Interviewer: The target is a HEAT repeat protein from Zetaproteobacteria, with this sequence: MVEEFANDEERTLFLLETLLNKNESLQLRDSAATYLGHHDSDKALKSLIECACNDHEDARLLTACGDAIAEIWDRNKNFDIDVVLAQVAIPAQLEIRGWINSK

The starting minibinder is: SVNGAEALVTFLGEDEASLEVDFPDGSSAMVKITREGDEIVIRVLKDGRLFRARESAENFDFQSPEMAIRVADEVLEEVLALQ

Here is the predicted structure of the unmutated complex.
């Protein structure tokens, strides 16, 4: 018997748990980063930045985190993107800069 | 494979499996199957909505991709019917 049981907070927790679990498949973690970019939650943004700051993560995942961070920033403009750019790994930084330059 | 969907299964130890299910229309679902005592709990994220189902763990093999896919397909069919 299937039941729907999520509000926005539970969806965000499900996604950030997936993103931050290094044992999950890269494909699932990439998808989690993409979905988190659709949320305006502080927890979503913090988890994306946390992952994006880890140089040991796969470059594809880092790019996905950068894309998601840029999407959140573009919608809200409520945090200093330069502070984020100063701390994230290069693949995420390049993705965010690409977003900024395409404007 | 519900509606021609393809699945990628990842086992995360003895008690957890994760699936990425890709549908022909370009959409996807995340499915997580975890052991909780005598049950497995199946959580599905589809189209931004989170669903849960419970089944007996007695016959579920956390080393069988085929069983993980079968359980995921059954739950996804119910999820799609709710849409």
């Amino acid at each position: 018997m299937v039941e729907e049981f999520a509000n926005d907070e539970e969806r965000t927790l499900f996604l950030l748990e997936t993103l931050l679990n290094k044992n999950e498949s890269l494909q699932l973690r990439d998808s989690a980063a993409t979905y988190l970019g659709h949320h305006d939650s502080d927890k979503a943004l913090k988890s994306l930045i946390e992952c994006a700051c880890n140089d040991h993560e796969d470059a594809r995942l880092l790019t996905a985190c950068g894309d998601a961070i840029a999407e959140i920033w573009d919608r809200n403009k409520n945090f200093d993107i330069d502070v984020v750019l100063a701390q994230v790994a290069i693949p995420a930084q390049l993705e965010i800069r690409g977003w900024i330059n395409s404007k | 494979s519900v509606n021609g969907a393809e699945a990628l299964v990842t086992f995360l130890g003895e008690d957890e499996a994760s699936l990425e299910v890709d549908f022909p229309d370009g959409s996807s679902a995340m499915v997580k199957i975890t052991r909780e005592g005598d049950e497995i709990v199946i959580r599905v994220l589809k189209d931004g909505r989170l669903f849960r189902a419970r089944e007996s763990a007695e016959n579920f093999d956390f080393q069988s991709p085929e069983m993980a896919i079968r359980v995921a397909d059954e739950v996804l069919e119910e999820v799609l019917a709710l849409q």

Designer: Every structure and binding outcome here is a computed prediction, not a measurement.

Interviewer: The binder's F51, on strand 5, rests against the target's V2, E3 and E4. What does F51W do?

Designer: Predicted affinity is higher, making this the best design so far. Tryptophan lies against target V2 and E4, and its broader ring probably covers them better.

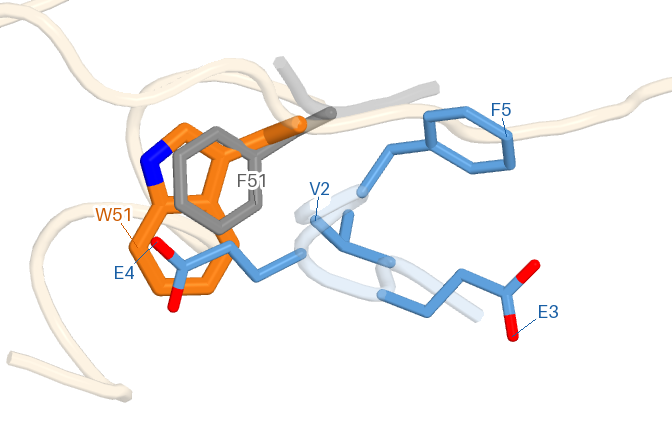
F51W beside target V2, E3, E4 and F5, with the old side chain gray, the new one orange and target residues blue. Only one of the repeated predictions is pictured each time, with dashes for its possible hydrogen bonds; the description keeps to bonds found in a majority of the models.

Interviewer: On strand 3, K32 touches target F14 and hydrogen-bonds to T18. What about K32H?

Designer: Predicted affinity is far lower, so lysine stays. The complex is too uncertain to describe, though histidine may lack the necessary reach.

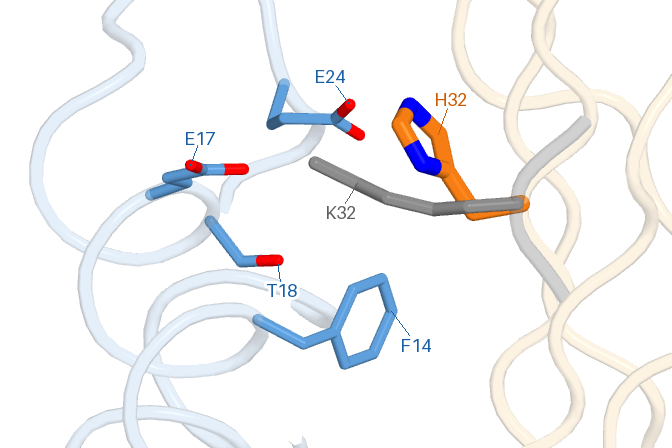
K32H near target F14, E17, T18 and E24.

Interviewer: M30, on that strand, nestles among target F14, L28, S31, A32 and Y35. How does M30Q fare?

Designer: It is predicted to be deleterious and is dropped. Glutamine retains only target L28, and contacts shift elsewhere. A polar amide probably suits this largely hydrophobic patch poorly.

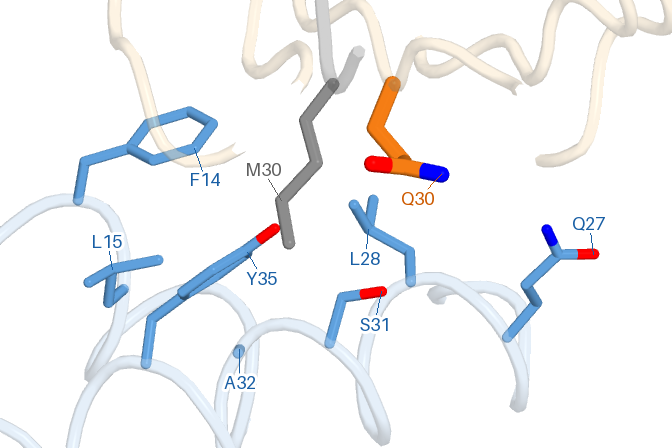
M30Q among target F14, L28, S31, A32 and Y35.

Interviewer: L82, on the binder's helix, touches target V2. And L82S?

Designer: Predicted affinity is lower, so leucine remains. Serine makes no lasting contact, while binder V79 now meets target V2. Losing leucine's packing may contribute.

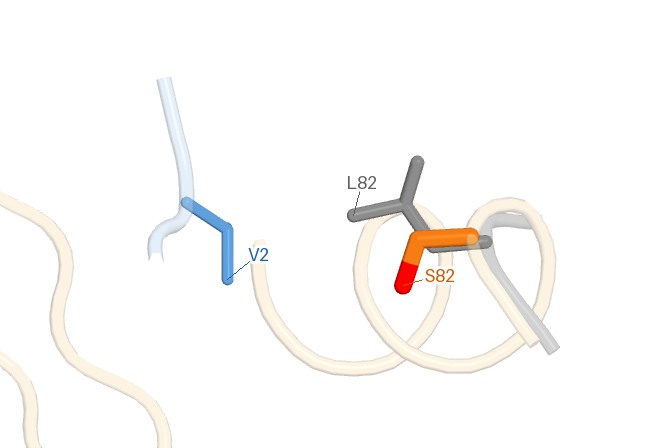
L82S beside target V2.

Interviewer: Back at M30, in the patch between target F14, L28 and Y35, what does M30V do?

Designer: It lowers predicted affinity and is discarded. Valine keeps target F14 and L28 but misses S31, A32 and Y35, and binder K32 loses its hydrogen bond to target T18. Length seems to matter alongside hydrophobicity.

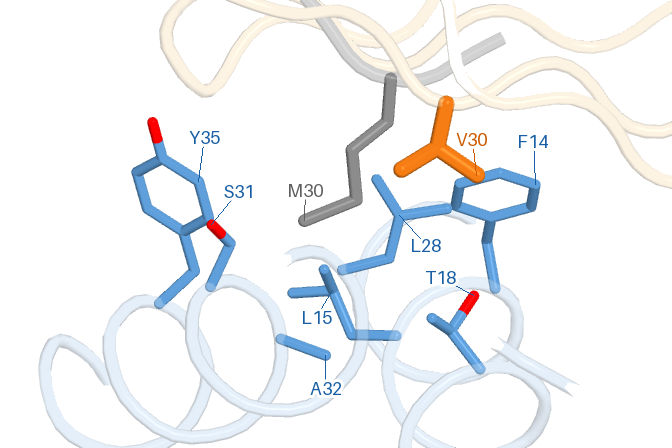
M30V among target F14, L28, S31, A32 and Y35.

Interviewer: D47, in a binder loop, only grazes target Y35. What about D47E?

Designer: The swap is predicted to be neutral and isn't kept. Glutamate carries the same charge and remains just as peripheral.

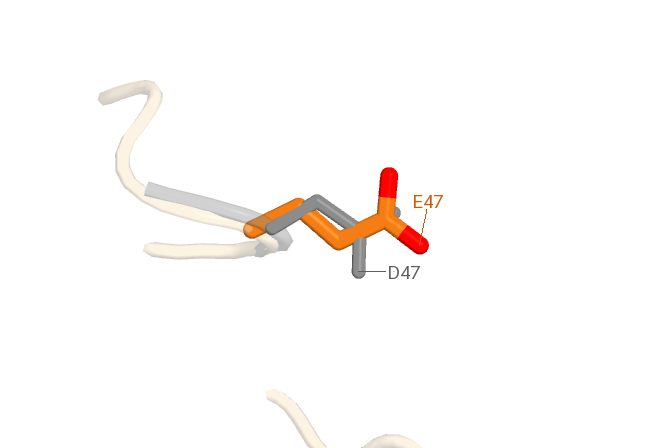
D47E, with no target residue close enough to draw.

Interviewer: Its neighbor G48 hydrogen-bonds to target R11 through the backbone. What happens with G48E?

Designer: It is predicted to be beneficial and joins F51W in the best design so far. Glutamate lies against target Y35 and H38 and hydrogen-bonds to H38 and H39. Reaching that rim with a side chain probably outweighs the lost backbone bond.

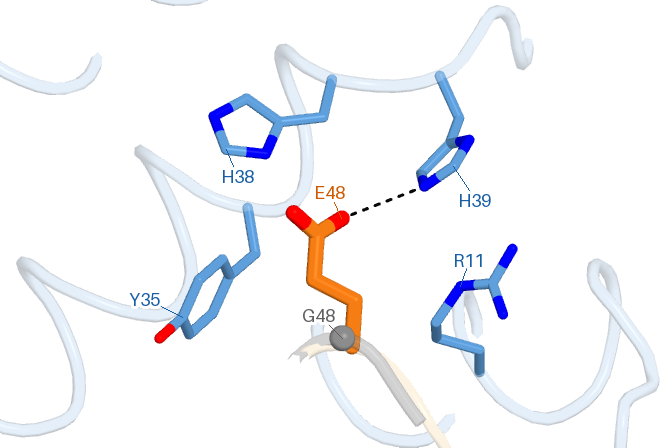
G48E near target R11, Y35, H38 and H39.

Interviewer: E16, on strand 2, just brushes target N21. Does E16R change anything?

Designer: Predicted affinity is about the same, so glutamate stays. Arginine forms a salt bridge with target E17, as binder K32 does with target E24, but binder L45 loses target R11. These changes may cancel.

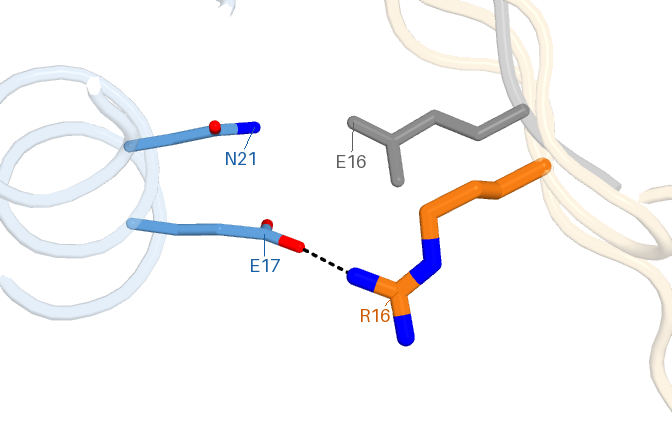
E16R beside target E17 and N21.

Interviewer: K32 still contacts target F14 and T18. How about K32R?

Designer: Predicted affinity is higher, and this variant becomes the best design so far. Arginine keeps both partners, adding a hydrogen bond to target F14's backbone and a salt bridge with E17. Its branched, charged tip probably helps by engaging several groups at once. Binder E78 also picks up target M1.

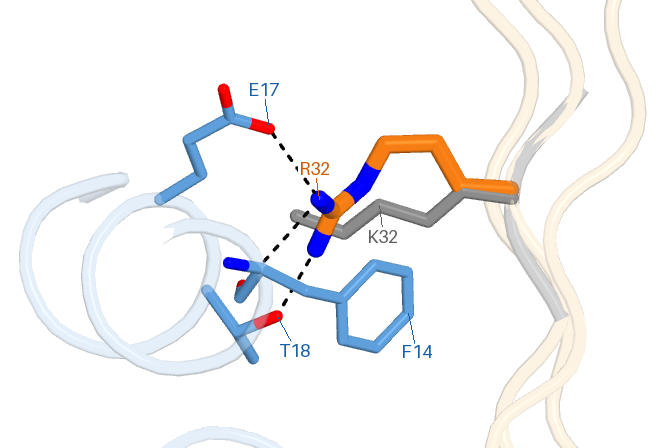
K32R beside target F14, E17 and T18.

Interviewer: On strand 2, E20 hydrogen-bonds to target Q27 and touches L28. What comes of E20F?

Designer: It is predicted to be deleterious and is set aside. The ring touches both residues but cannot make the hydrogen bond, which may matter more than bulk here.

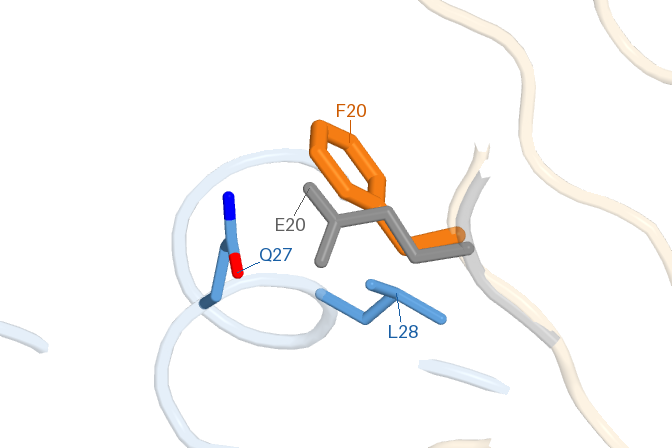
E20F beside target Q27 and L28.

Interviewer: Nearby, the binder's S18 hydrogen-bonds to target E24. And S18Y?

Designer: Predicted affinity is much lower, so serine stays. Tyrosine leans on target E24 and bonds to N21 instead, while binder E78 loses target M1. The ring probably carries the hydroxyl beyond its original partner.

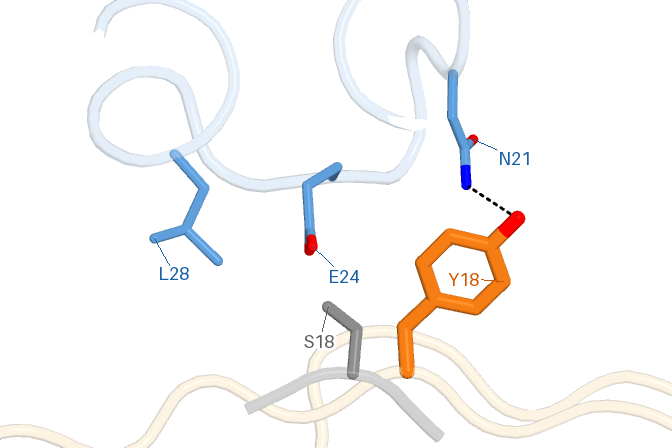
S18Y near target N21, E24 and L28.

Interviewer: R52, on strand 5, pairs backbones with target E3, forms a salt bridge with it and touches F5. What does R52Q do?

Designer: It is predicted to be neutral and isn't adopted. Glutamine keeps the backbone bond and the packing, suggesting that the salt bridge adds little.

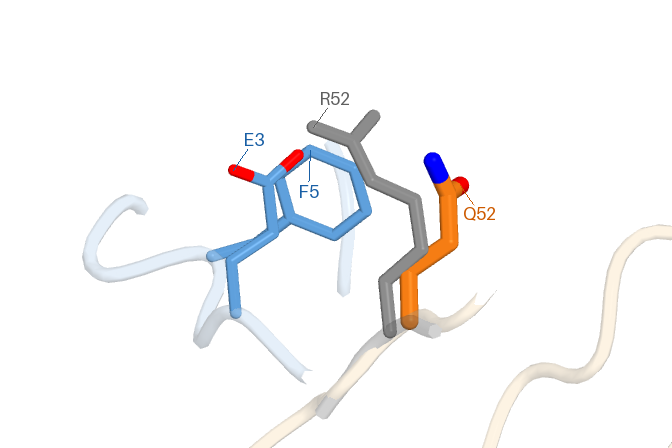
R52Q beside target E3 and F5.

Interviewer: L45, on strand 4, sits against target R11, F14, L15 and Y35. How does L45N fare?

Designer: It is predicted to be strongly deleterious, so leucine remains. Asparagine hydrogen-bonds to target R11 and still touches F14, but loses L15 and Y35. Even with a new salt bridge from binder E48 to target R11, polar contacts apparently cannot replace that hydrophobic packing.

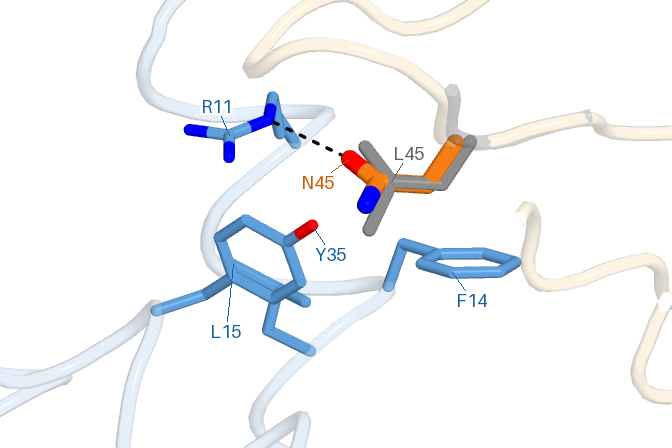
L45N among target R11, F14, L15 and Y35.

Interviewer: R32 now links target F14, E17 and T18. What about R32A?

Designer: Predicted affinity is far lower, and arginine is retained. Alanine touches only target F14. With arginine ahead of lysine, and histidine and alanine well behind, this position appears to need length and positive charge.

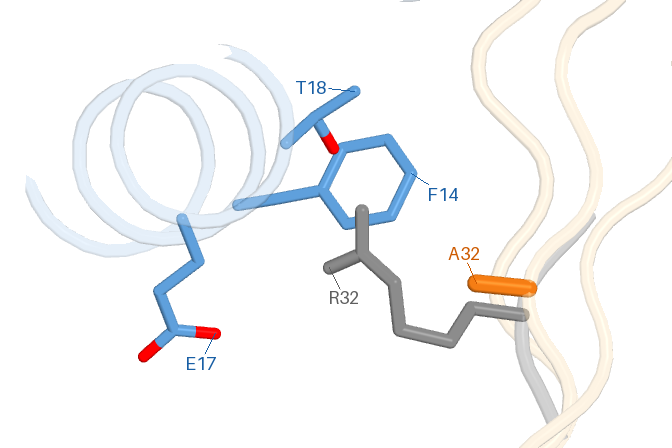
R32A beside target F14, E17 and T18.

Interviewer: Returning to L82, against target V2, what does L82D give?

Designer: Little change in predicted affinity, so it isn't kept. Aspartate sits near the like-charged target E4, and binder R49 loses its packing there. The contacts don't explain why aspartate is tolerated when serine isn't, so lost leucine packing cannot be the whole story.

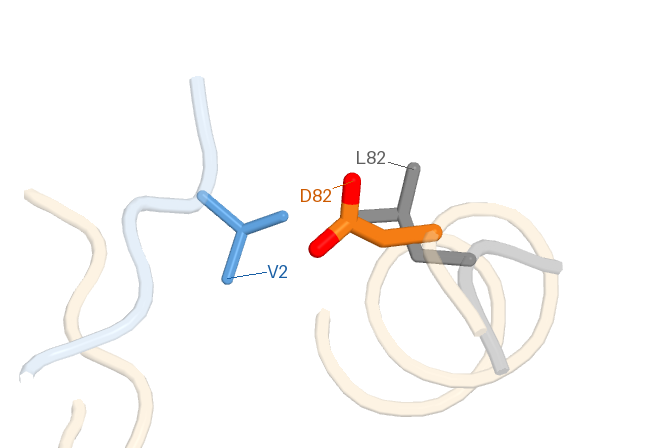
L82D beside target V2.

Interviewer: F11, on strand 1, touches target N23. What happens with F11P?

Designer: The variant is predicted to be neutral and is left behind. Proline has no consistent partner and binder T10 loses its contacts, but binder L12 meets target N23 and E24, perhaps compensating.

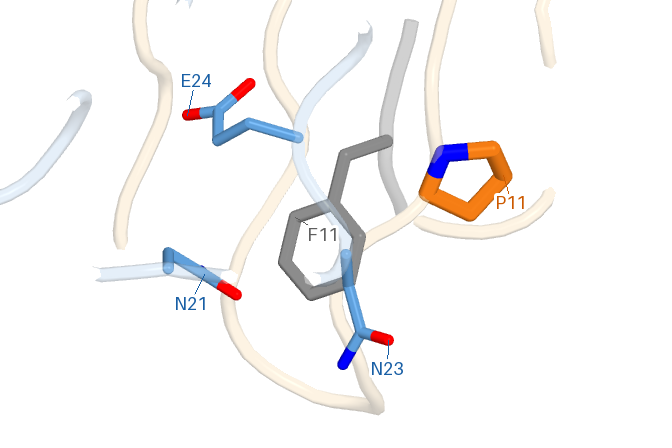
F11P near target N21, N23 and E24.

Interviewer: On the binder's helix, E78 touches target M1 and V2 and hydrogen-bonds to V2's backbone. And E78A?

Designer: Predicted affinity is essentially unchanged, so glutamate stays. Alanine keeps only the packing against target V2, suggesting the other contacts are dispensable.

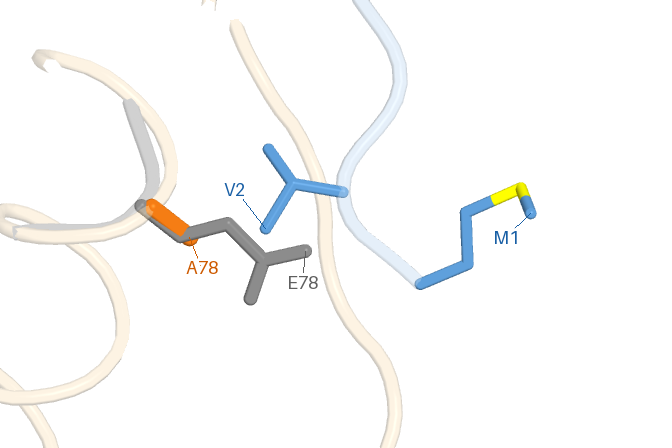
E78A beside target M1 and V2.

Interviewer: Which design is best overall?

Designer: The one combining F51W, G48E and K32R. Its predicted affinity is far higher than the starting design's, and its interface is modelled with confidence. Its sequence is: SVNGAEALVTFLGEDEASLEVDFPDGSSAMVRITREGDEIVIRVLKDERLWRARESAENFDFQSPEMAIRVADEVLEEVLALQ

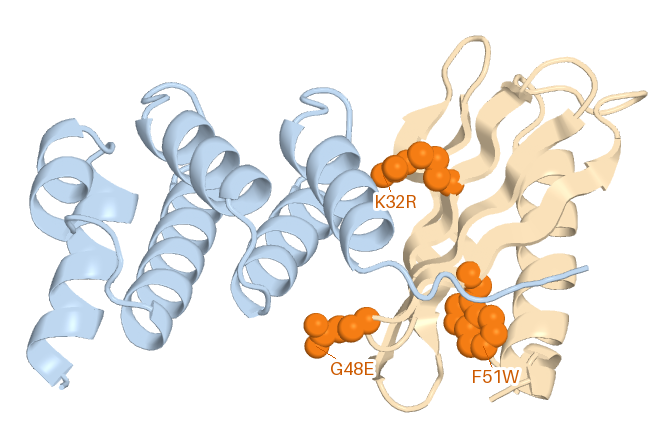
The final complex, with the target pale blue, the binder pale orange and the side chains changed by K32R, G48E and F51W as orange spheres.

Interviewer: What does this target want from a binder?

Designer: The predictions favor hydrophobic side chains with enough reach, binder M30 and L45, over the helical patch of target F14, L15, L28 and Y35. Alongside, binder L50 and R52 pair backbones with target F5 and E3, while a large aromatic at binder position 51 covers target V2 and E4.

Around that core, they favor well-placed polar groups: arginine at 32 for target F14, E17 and T18, glutamate at 48 for target Y35 and H38, a small hydrogen-bond donor at 18 for target E24, and glutamate at 20 for target Q27.

They argue against polar replacements at binder positions 30 and 45, shorter side chains at 30 and 32, aromatic rings at 18 and 20, and serine at 82. An extra salt bridge alone need not raise predicted affinity, and seems a poor trade for covering the hydrophobic patch.